The target is a VOC family protein from a bacterium of the Terrabacteria group. The binder is an antibody Fv, with each chain numbered sequentially. Nothing here is measured in a lab: structures and binding effects are all computational predictions.

Target sequence: MTIVHGVVFDCADAAALAAFWKDALGWEYRTRRPEEGWVSLQPPGGPAAGFISFGAVPEGKVVKNRVHLDIRPSEGVAWEEERARLEALGATTLQHFEDAHDIMADPEGNEFCLLNPRWY

Starting design: VH: QVQLQQSGAEVKKPGESLKISCKGSGYSFTDNAIGWVRQMPGKGLEWMGIIYPDNSDTRYSPSFQGQVTISADKSISTAYMQWSSLKASDTAMYYCARKERLFWPPFDLNPNIAYDIWGQGTMVTVSS VL: DIQMTQSPSTLSASVGDRVTITCRASQSILKNLAWYQQKPGKAPKLLIYQASNLQSGVPSRFSGSESGTEFTLTISSLQPDDFATYYCQQLYRGPYTFGQGTKLEIK

Computed backbone of the complex, before any changes:
């Protein structure tokens, strides 16, 4: 049996992209080695499982990603409020589907969904 | 053979109550939404409100909030619009229309989320 | 609430003409706009969804485009069947408002 240790984003700037996701998720740094092009995040309260890490690579993004995160607002946070907060952190809204989710992109263009809490 | 079948035309007097229906067939009624649209004689389309039959979540245009009640009975795939006391200004054609919901993965970039199927309309005439 | 301003209110044209109908949203709605055709005594018919996508069964002479908050329906070569009233509708956020309509008449 295998265990999911985490997800790695290949990216251009590991420090900058990790900072976006750290503030978006309210997570904390696990490992910071920006000079080696590596930053890792963990959930608050320590490493239960499911790290998100960022590794610098020379390749750029060419096409839509085939894997993405689904995230949702914290309890009591309005969908429009959370969208605005993520945009202020550097995200871009690509599509808006009121009956489902926003399709958004992080500062490096990685697509993710901000789920409408009305349905989740 | 997806269709919405609306109840027949109504002739009413001011102060009377009315409940009109919109029955969906040929698709999953609870996986989609039903919107209601008013068209007064010789006028344009006005969005009145929407219901999501699965959980009965209902939203109204501010212009119609408190003026009508939208409801659904998912066991018979039917949505309703109801007035407790009709006015002459309620004389209009009333359409129901299906709004598709997104059930595919988030990155189907061409989802059809418009009102794709319309009922034939229910003419409501309110006069003394 | 999001208001949709549609222009012109009435348009006279001949068979074979190229026509454009415009809708302007009072705020950004991204691509969340639909176009409908309505003939007298009939329910509206969906033509275009998500600003530019042609509904199945709609002739390819119909097209939609957007620039910022301005949306355009184009009919490249009018046919007799195209004389009708056209409506835009925003689907970004409830209430899902319509434009006031454009009546396309034979010249």
């Amino acid at each position: 049996m295998t265990i999911v240790h985490g997800v790695v984003f290949d990216c251009a700037d590991a420090a900058a992209l990790a900072a976006f996701w750290k503030d978006a998720l309210g997570w904390e740094y696990r490992t910071r080695r920006p000079e080696e092009g590596w930053v890792s995040l963990q959930p608050p309260g320590g490493p239960a499982a499911g790290f998100i890490s960022f590794g610098a690579v020379p390749e750029g993004k060419v096409v839509k990603n085939r894997v993405h995160l689904d995230i949702r607002p914290s309890e009591g946070v309005a969908w429009e409020e959370e969208r605005a907060r993520l945009e202020a952190l550097g995200a871009t809204t690509l599509q808006h589907f009121e009956d489902a989710h926003d399709i958004m992109a992080d500062p490096e263009g990685n697509e993710f969904c901000l789920l409408n809490p009305r349905w989740y | 053979q997806v269709q919405l079948q609306q109840s027949g035309a109504e002739v009413k007097k001011p102060g009377e109550s009315l409940k009109i229906s919109c029955k969906g067939s040929g698709y999953s009624f609870t996986d989609n939404a039903i919107g209601w649209v008013r068209q007064m004689p010789g006028k344009g389309l006005e969005w009145m409100g929407i219901i999501y039959p699965d959980n009965s979540d209902t939203r109204y245009s501010p212009s119609f909030q408190g003026q009508v009640t939208i409801s659904a009975d998912k066991s018979i795939s039917t949505a309703y619009m109801q007035w407790s006391s009709l006015k002459a200004s309620d004389t209009a054609m009333y359409y129901c229309a299906r709004k598709e919901r997104l059930f595919w993965p988030p990155f189907d970039l061409n989802p059809n989320i418009a009102y794709d199927i319309w009922g034939q309309g229910t003419m409501v005439t309110v006069s003394s | 609430d999001i208001q949709m301003t549609q222009s012109p209110s009435t348009l006279s044209a001949s068979v074979g003409d190229r026509v454009t109908i415009t809708c302007r949203a009072s705020q950004s709605i991204l691509k969340n706009l639909a176009w409908y055709q309505q003939k007298p005594g009939k329910a509206p018919k969906l033509l275009i969804y998500q600003a530019s996508n042609l509904q199945s069964g709609v002739p390819s002479r119909f097209s939609g485009s957007e620039s910022g908050t301005e949306f355009t329906l184009t009919i490249s070569s009018l046919q007799p069947d195209d004389f009708a009233t056209y409506y835009c509708q925003q689907l970004y956020r409830g209430p899902y408002t319509f434009g006031q309509g454009t009546k396309l008449e034979i010249k």

The site spans strand residues, including the target's L94 to F97, H101 and I103, and loops bearing K64, H68, the acidic E98 and D99, and R118 to Y120. Each step edits the template, the best design so far.

What does heavy R59H/R101I/I113V do to the starting design?

Prediction: Computed binding goes down. In the template, heavy R59 sits near the target's like-charged R118, heavy R101 lies against D99 and W119, and heavy I113 meets F97. The variant cannot be placed reliably, so its contacts offer no explanation.

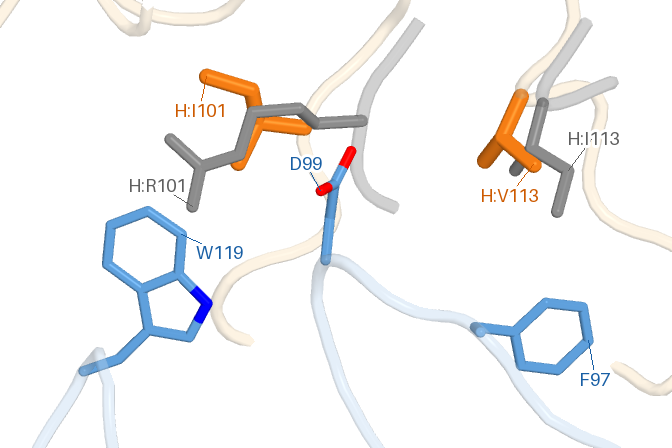
Heavy R101I and I113V near target F97, D99 and W119, with old side chains gray, new ones orange and target residues blue. Each close-up shows one of several predicted models, with close polar atoms joined by dashes; the text goes by what most predictions agree on, which may be fewer bonds.

How does heavy A33F/P106T fare?

Prediction: Predicted affinity rises, and both edits enter the template. In CDR-H1, heavy A33 has no lasting contact, whereas phenylalanine reaches the target's D99 and W119, plausibly filling empty space. Heavy T106 grazes H101, as the proline does, and also I103. Heavy R59 gains salt bridges to E98 and D99, while heavy K99 loses its bridge to D99. Neither edit can take sole credit.

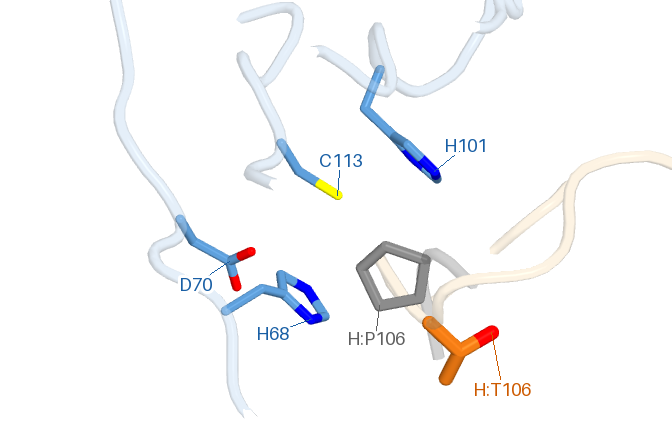
Heavy P106T with target H68, D70, H101 and C113.

What about heavy N55M, in CDR-H2?

Prediction: The edit is predicted to be damaging. Asparagine only brushes the target's W119, while methionine settles against it. The added contact does not explain the loss, and the template keeps asparagine.

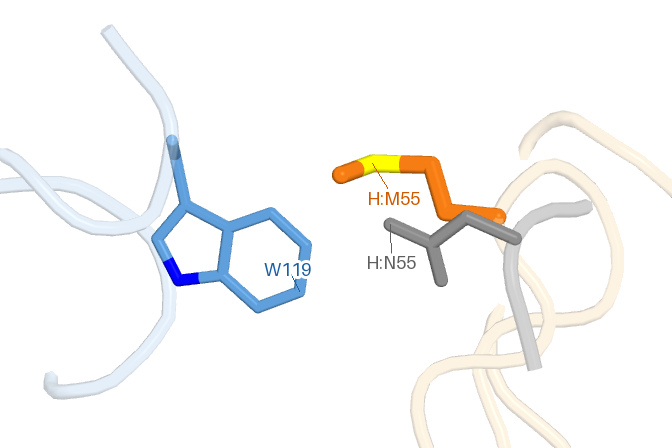
Heavy N55M beside target W119.

What happens with light L30E, in CDR-L1?

Prediction: Predicted affinity falls sharply. Glutamate keeps leucine's contact with the target's Q95 and adds a hydrogen bond to the H96 backbone. In CDR-H3, however, heavy P105 loses its backbone hydrogen bond to H68, and heavy L109 lets go of Q95. The replacement may disturb how the antibody sits across the site.

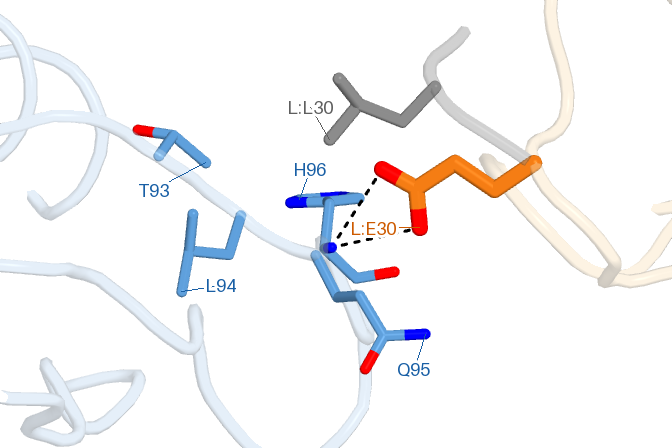
Light L30E alongside target T93, L94, Q95 and H96.

And heavy F107S, in CDR-H3?

Prediction: Computed binding goes up, so serine is carried forward. Phenylalanine rests against the target's K64, I103 and E111; serine hydrogen-bonds to K64 and touches H68. Heavy W104 and T106 gain backbone hydrogen bonds to Y120 and H101, respectively. A small polar residue probably suits these charged surroundings and lets the loop settle.

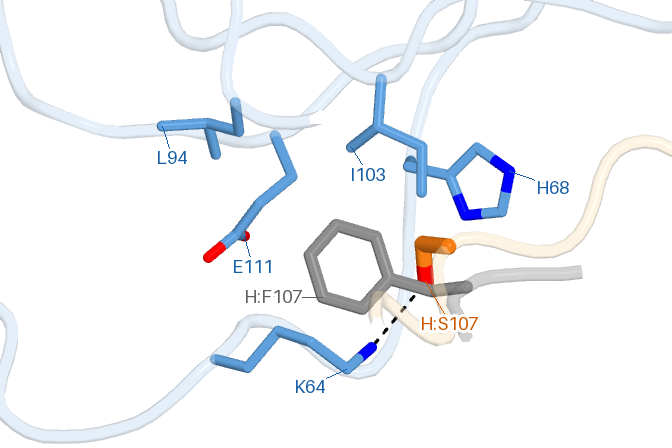
Heavy F107S among target K64, H68, L94, I103 and E111.

Where does heavy W104P with light L91T lead?

Prediction: Predicted affinity is lower, and the template stands. Heavy W104's backbone hydrogen bond to the target's Y120 disappears with proline, which lacks an amide hydrogen and restricts the backbone. Light 91 has no stable target contact before or after, though an indirect effect is possible.

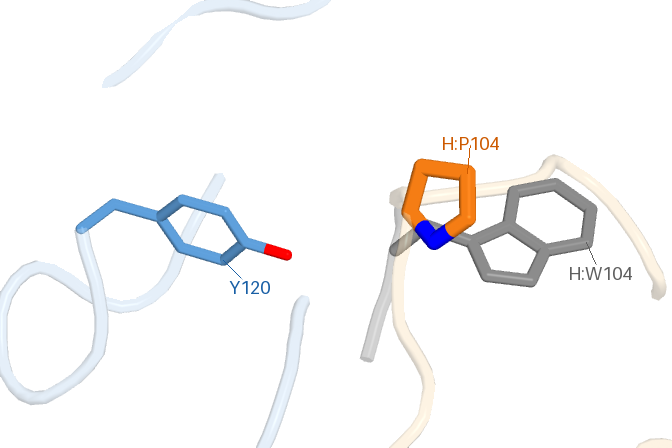
Heavy W104P near target Y120.

What comes of heavy D57L with light N32M?

Prediction: Predicted affinity decreases steeply. Heavy D57 forms a salt bridge with the target's R118, and light N32 hydrogen-bonds to Q95 and the H96 backbone. The variant has no trustworthy placement, but nonpolar replacements are ill-equipped to keep those bonds, a likely reason for the drop.

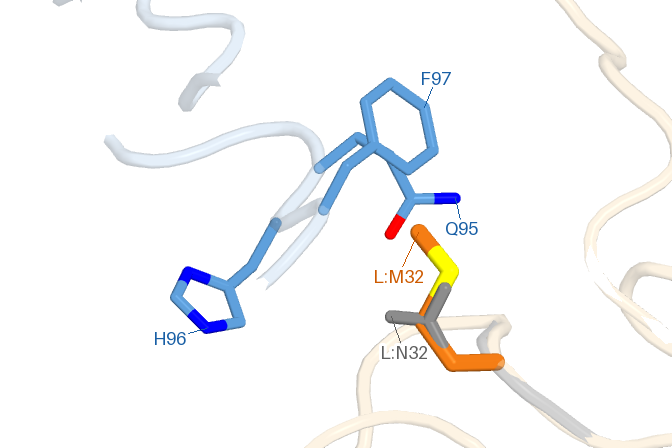
Light N32M with target Q95, H96 and F97, the variant laid onto the earlier design's pose.

How about heavy F33R with light L30I/Y96P?

Prediction: Computed binding goes down a long way. Heavy R33 hydrogen-bonds to the target's D99 backbone but gives up phenylalanine's contact with W119. Light I30 only skims L94 and Q95, where leucine leans on Q95, and light P96 loses tyrosine's hydrogen bond to E98. Any of these losses could contribute.

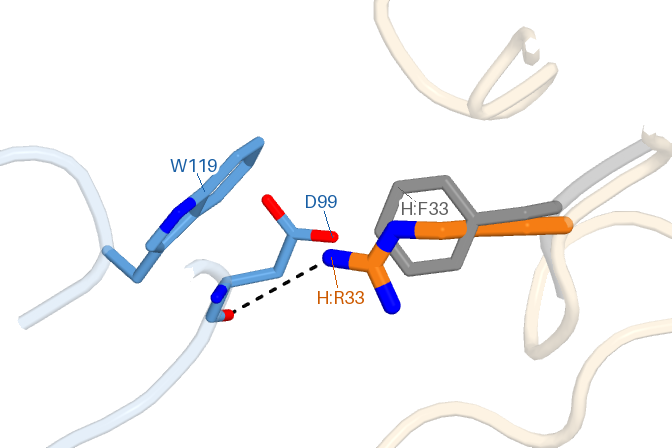
Heavy F33R beside target D99 and W119.

What is the effect of heavy W104F with light G94R/Y96R?

Prediction: Together they are predicted to be damaging. Heavy F104 keeps the backbone bond to the target's Y120. In CDR-L3, light G94 and Y96 hydrogen-bond to E98, and both arginines form salt bridges with E98 and D99. Heavy R59 loses its own bridges to that pair, so the arginines may be competing for the same acids.

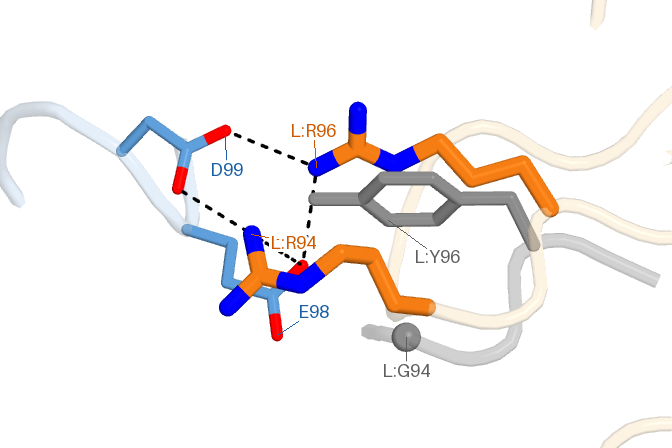
Light G94R and Y96R with target E98 and D99.

How does heavy W104K/P111I with light L30T compare?

Prediction: Predicted affinity falls. Heavy K104 retains the backbone bond to the target's Y120, and heavy I111 meets F97 as proline does. Light T30 trades leucine's packing against Q95 for a hydrogen bond. With so much preserved, the contacts leave the cause unclear.

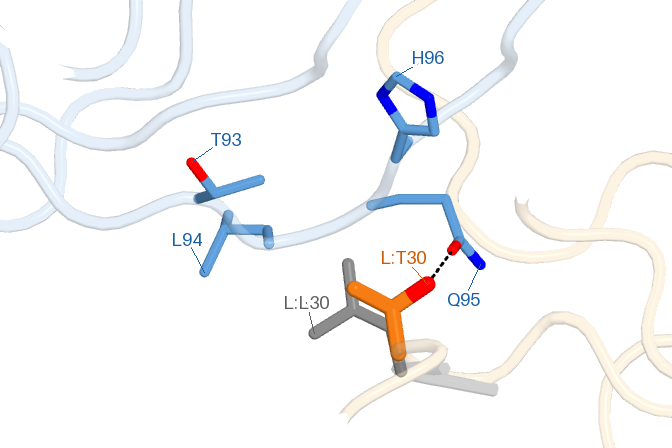
Light L30T next to target T93, L94, Q95 and H96.

What follows from heavy D108Y with light L30Q/Y92H?

Prediction: This variant's predicted affinity is lower. Heavy 108 stays at the fringe of the target's F97 and I103. Light Q30 and H92 keep their predecessors' contacts with Q95 and H96, respectively, and each adds a hydrogen bond involving H96. Yet heavy W104 and P105 lose Y120, and heavy L109 loses L94. As with L30E, a local gain accompanies a looser CDR-H3, which may outweigh it.

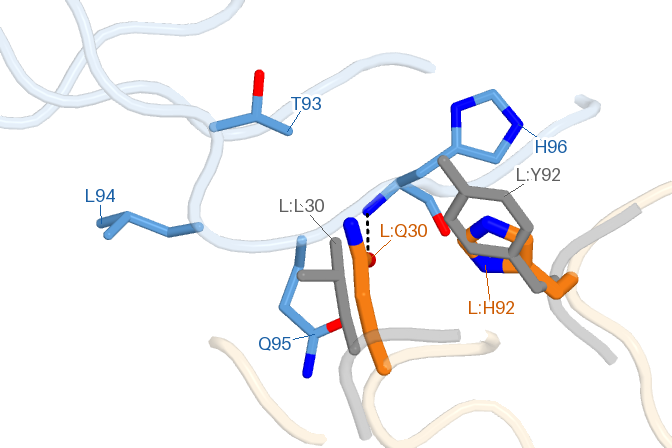
Light L30Q and Y92H with target T93, L94, Q95 and H96.

What does heavy I113N change?

Prediction: Predicted affinity decreases, so isoleucine stays. It sits against the target's F97, which asparagine hardly reaches, and heavy W104's bond to Y120 also goes. The aromatic ring probably needs a hydrophobic partner of sufficient size, consistent with I113V appearing in the unsuccessful first step.

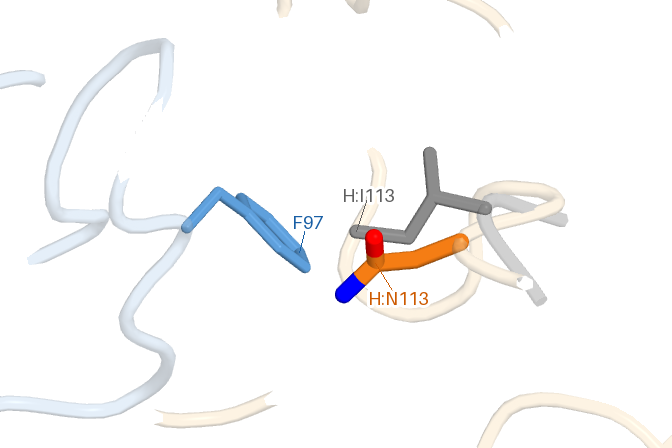
Heavy I113N beside target F97.

What results from heavy P111A/Y115F with light G94R?

Prediction: The combination is predicted to be advantageous and becomes the template. Heavy A111 keeps proline's contact with the target's F97, while heavy 115 has no persistent target contact as either residue. Light R94 exchanges glycine's backbone bond to E98 for packing against it and a salt bridge to D99, and heavy R59 again loses its bridges. Arginine suits this acidic loop chemically, but G94R also appears in an earlier losing set, so the credit remains shared.

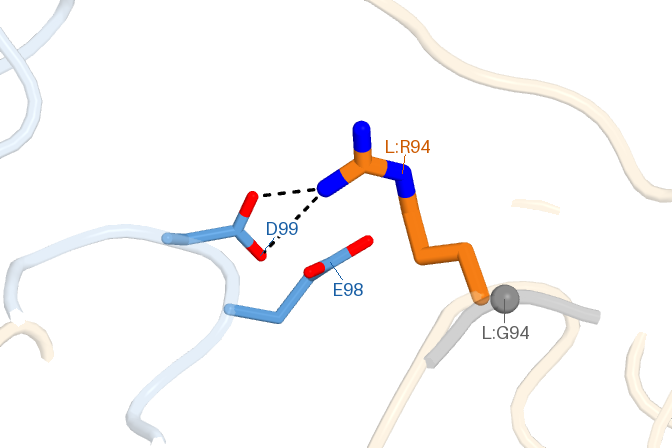
Light G94R with target E98 and D99.

On this template, what does heavy W104F with light Y96R do?

Prediction: The pair is predicted to be tolerated, with about the same computed binding, and is not adopted. Heavy F104 preserves the backbone bond to the target's Y120. Light Y96, which touches E98 and hydrogen-bonds to D99, gives way to an arginine bridging both, while light Y92 loses its backbone bond to H96. Gains and losses may cancel.

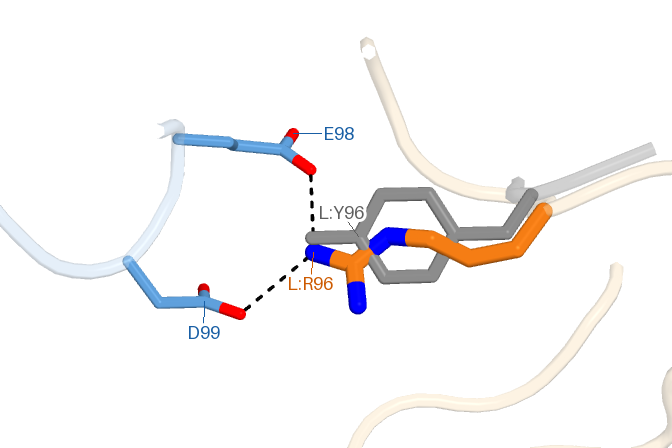
Light Y96R facing target E98 and D99.

The best design carries heavy A33F/P106T/F107S/P111A/Y115F and light G94R. Its predicted affinity is far higher than the starting design's, and its interface is modelled with confidence.

Final design: VH: QVQLQQSGAEVKKPGESLKISCKGSGYSFTDNFIGWVRQMPGKGLEWMGIIYPDNSDTRYSPSFQGQVTISADKSISTAYMQWSSLKASDTAMYYCARKERLFWPTSDLNANIAFDIWGQGTMVTVSS VL: DIQMTQSPSTLSASVGDRVTITCRASQSILKNLAWYQQKPGKAPKLLIYQASNLQSGVPSRFSGSESGTEFTLTISSLQPDDFATYYCQQLYRRPYTFGQGTKLEIK

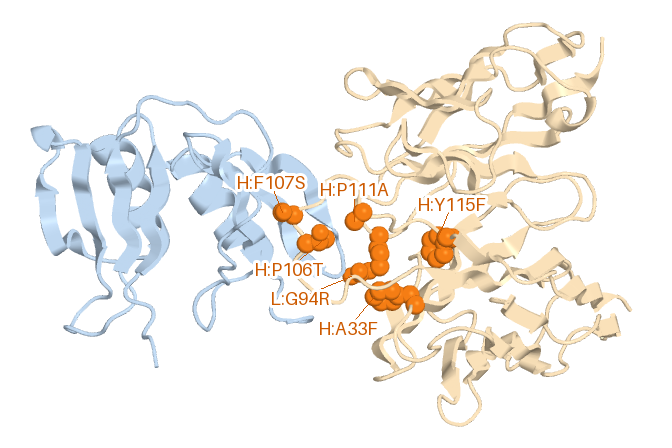
The final complex, with the target pale blue, the binder pale orange and side chains that differ from the start as orange spheres.

For this target, the predictions favor a CDR-H3 held by backbone hydrogen bonds: heavy 104 to Y120, P105 to H68, T106 to H101 and L109 to Q95. They favor small, polar serine at heavy 107 by the target's K64, and hydrophobic isoleucine at heavy 113 against F97, alongside heavy L102 and A111. The best design also sets aromatic heavy F33 against W119 and acidic heavy D57 against R118.

On the light chain, the favored arrangement has L30 against the target's Q95, polar N32 and Q50 bonding to it, Y92 at H96, and R94 and Y96 at the acidic E98 and D99. A further arginine at light 96 shows no predicted benefit in the combinations tried.

The predictions argue against glutamate at light 30, methionine at heavy 55 and asparagine at heavy 113. From combined edits, they also caution against proline at heavy 104, other replacements for light L30, and making heavy 57 and light 32 nonpolar. An extra contact is no guarantee of better computed binding, especially when CDR-H3 loses its hold elsewhere.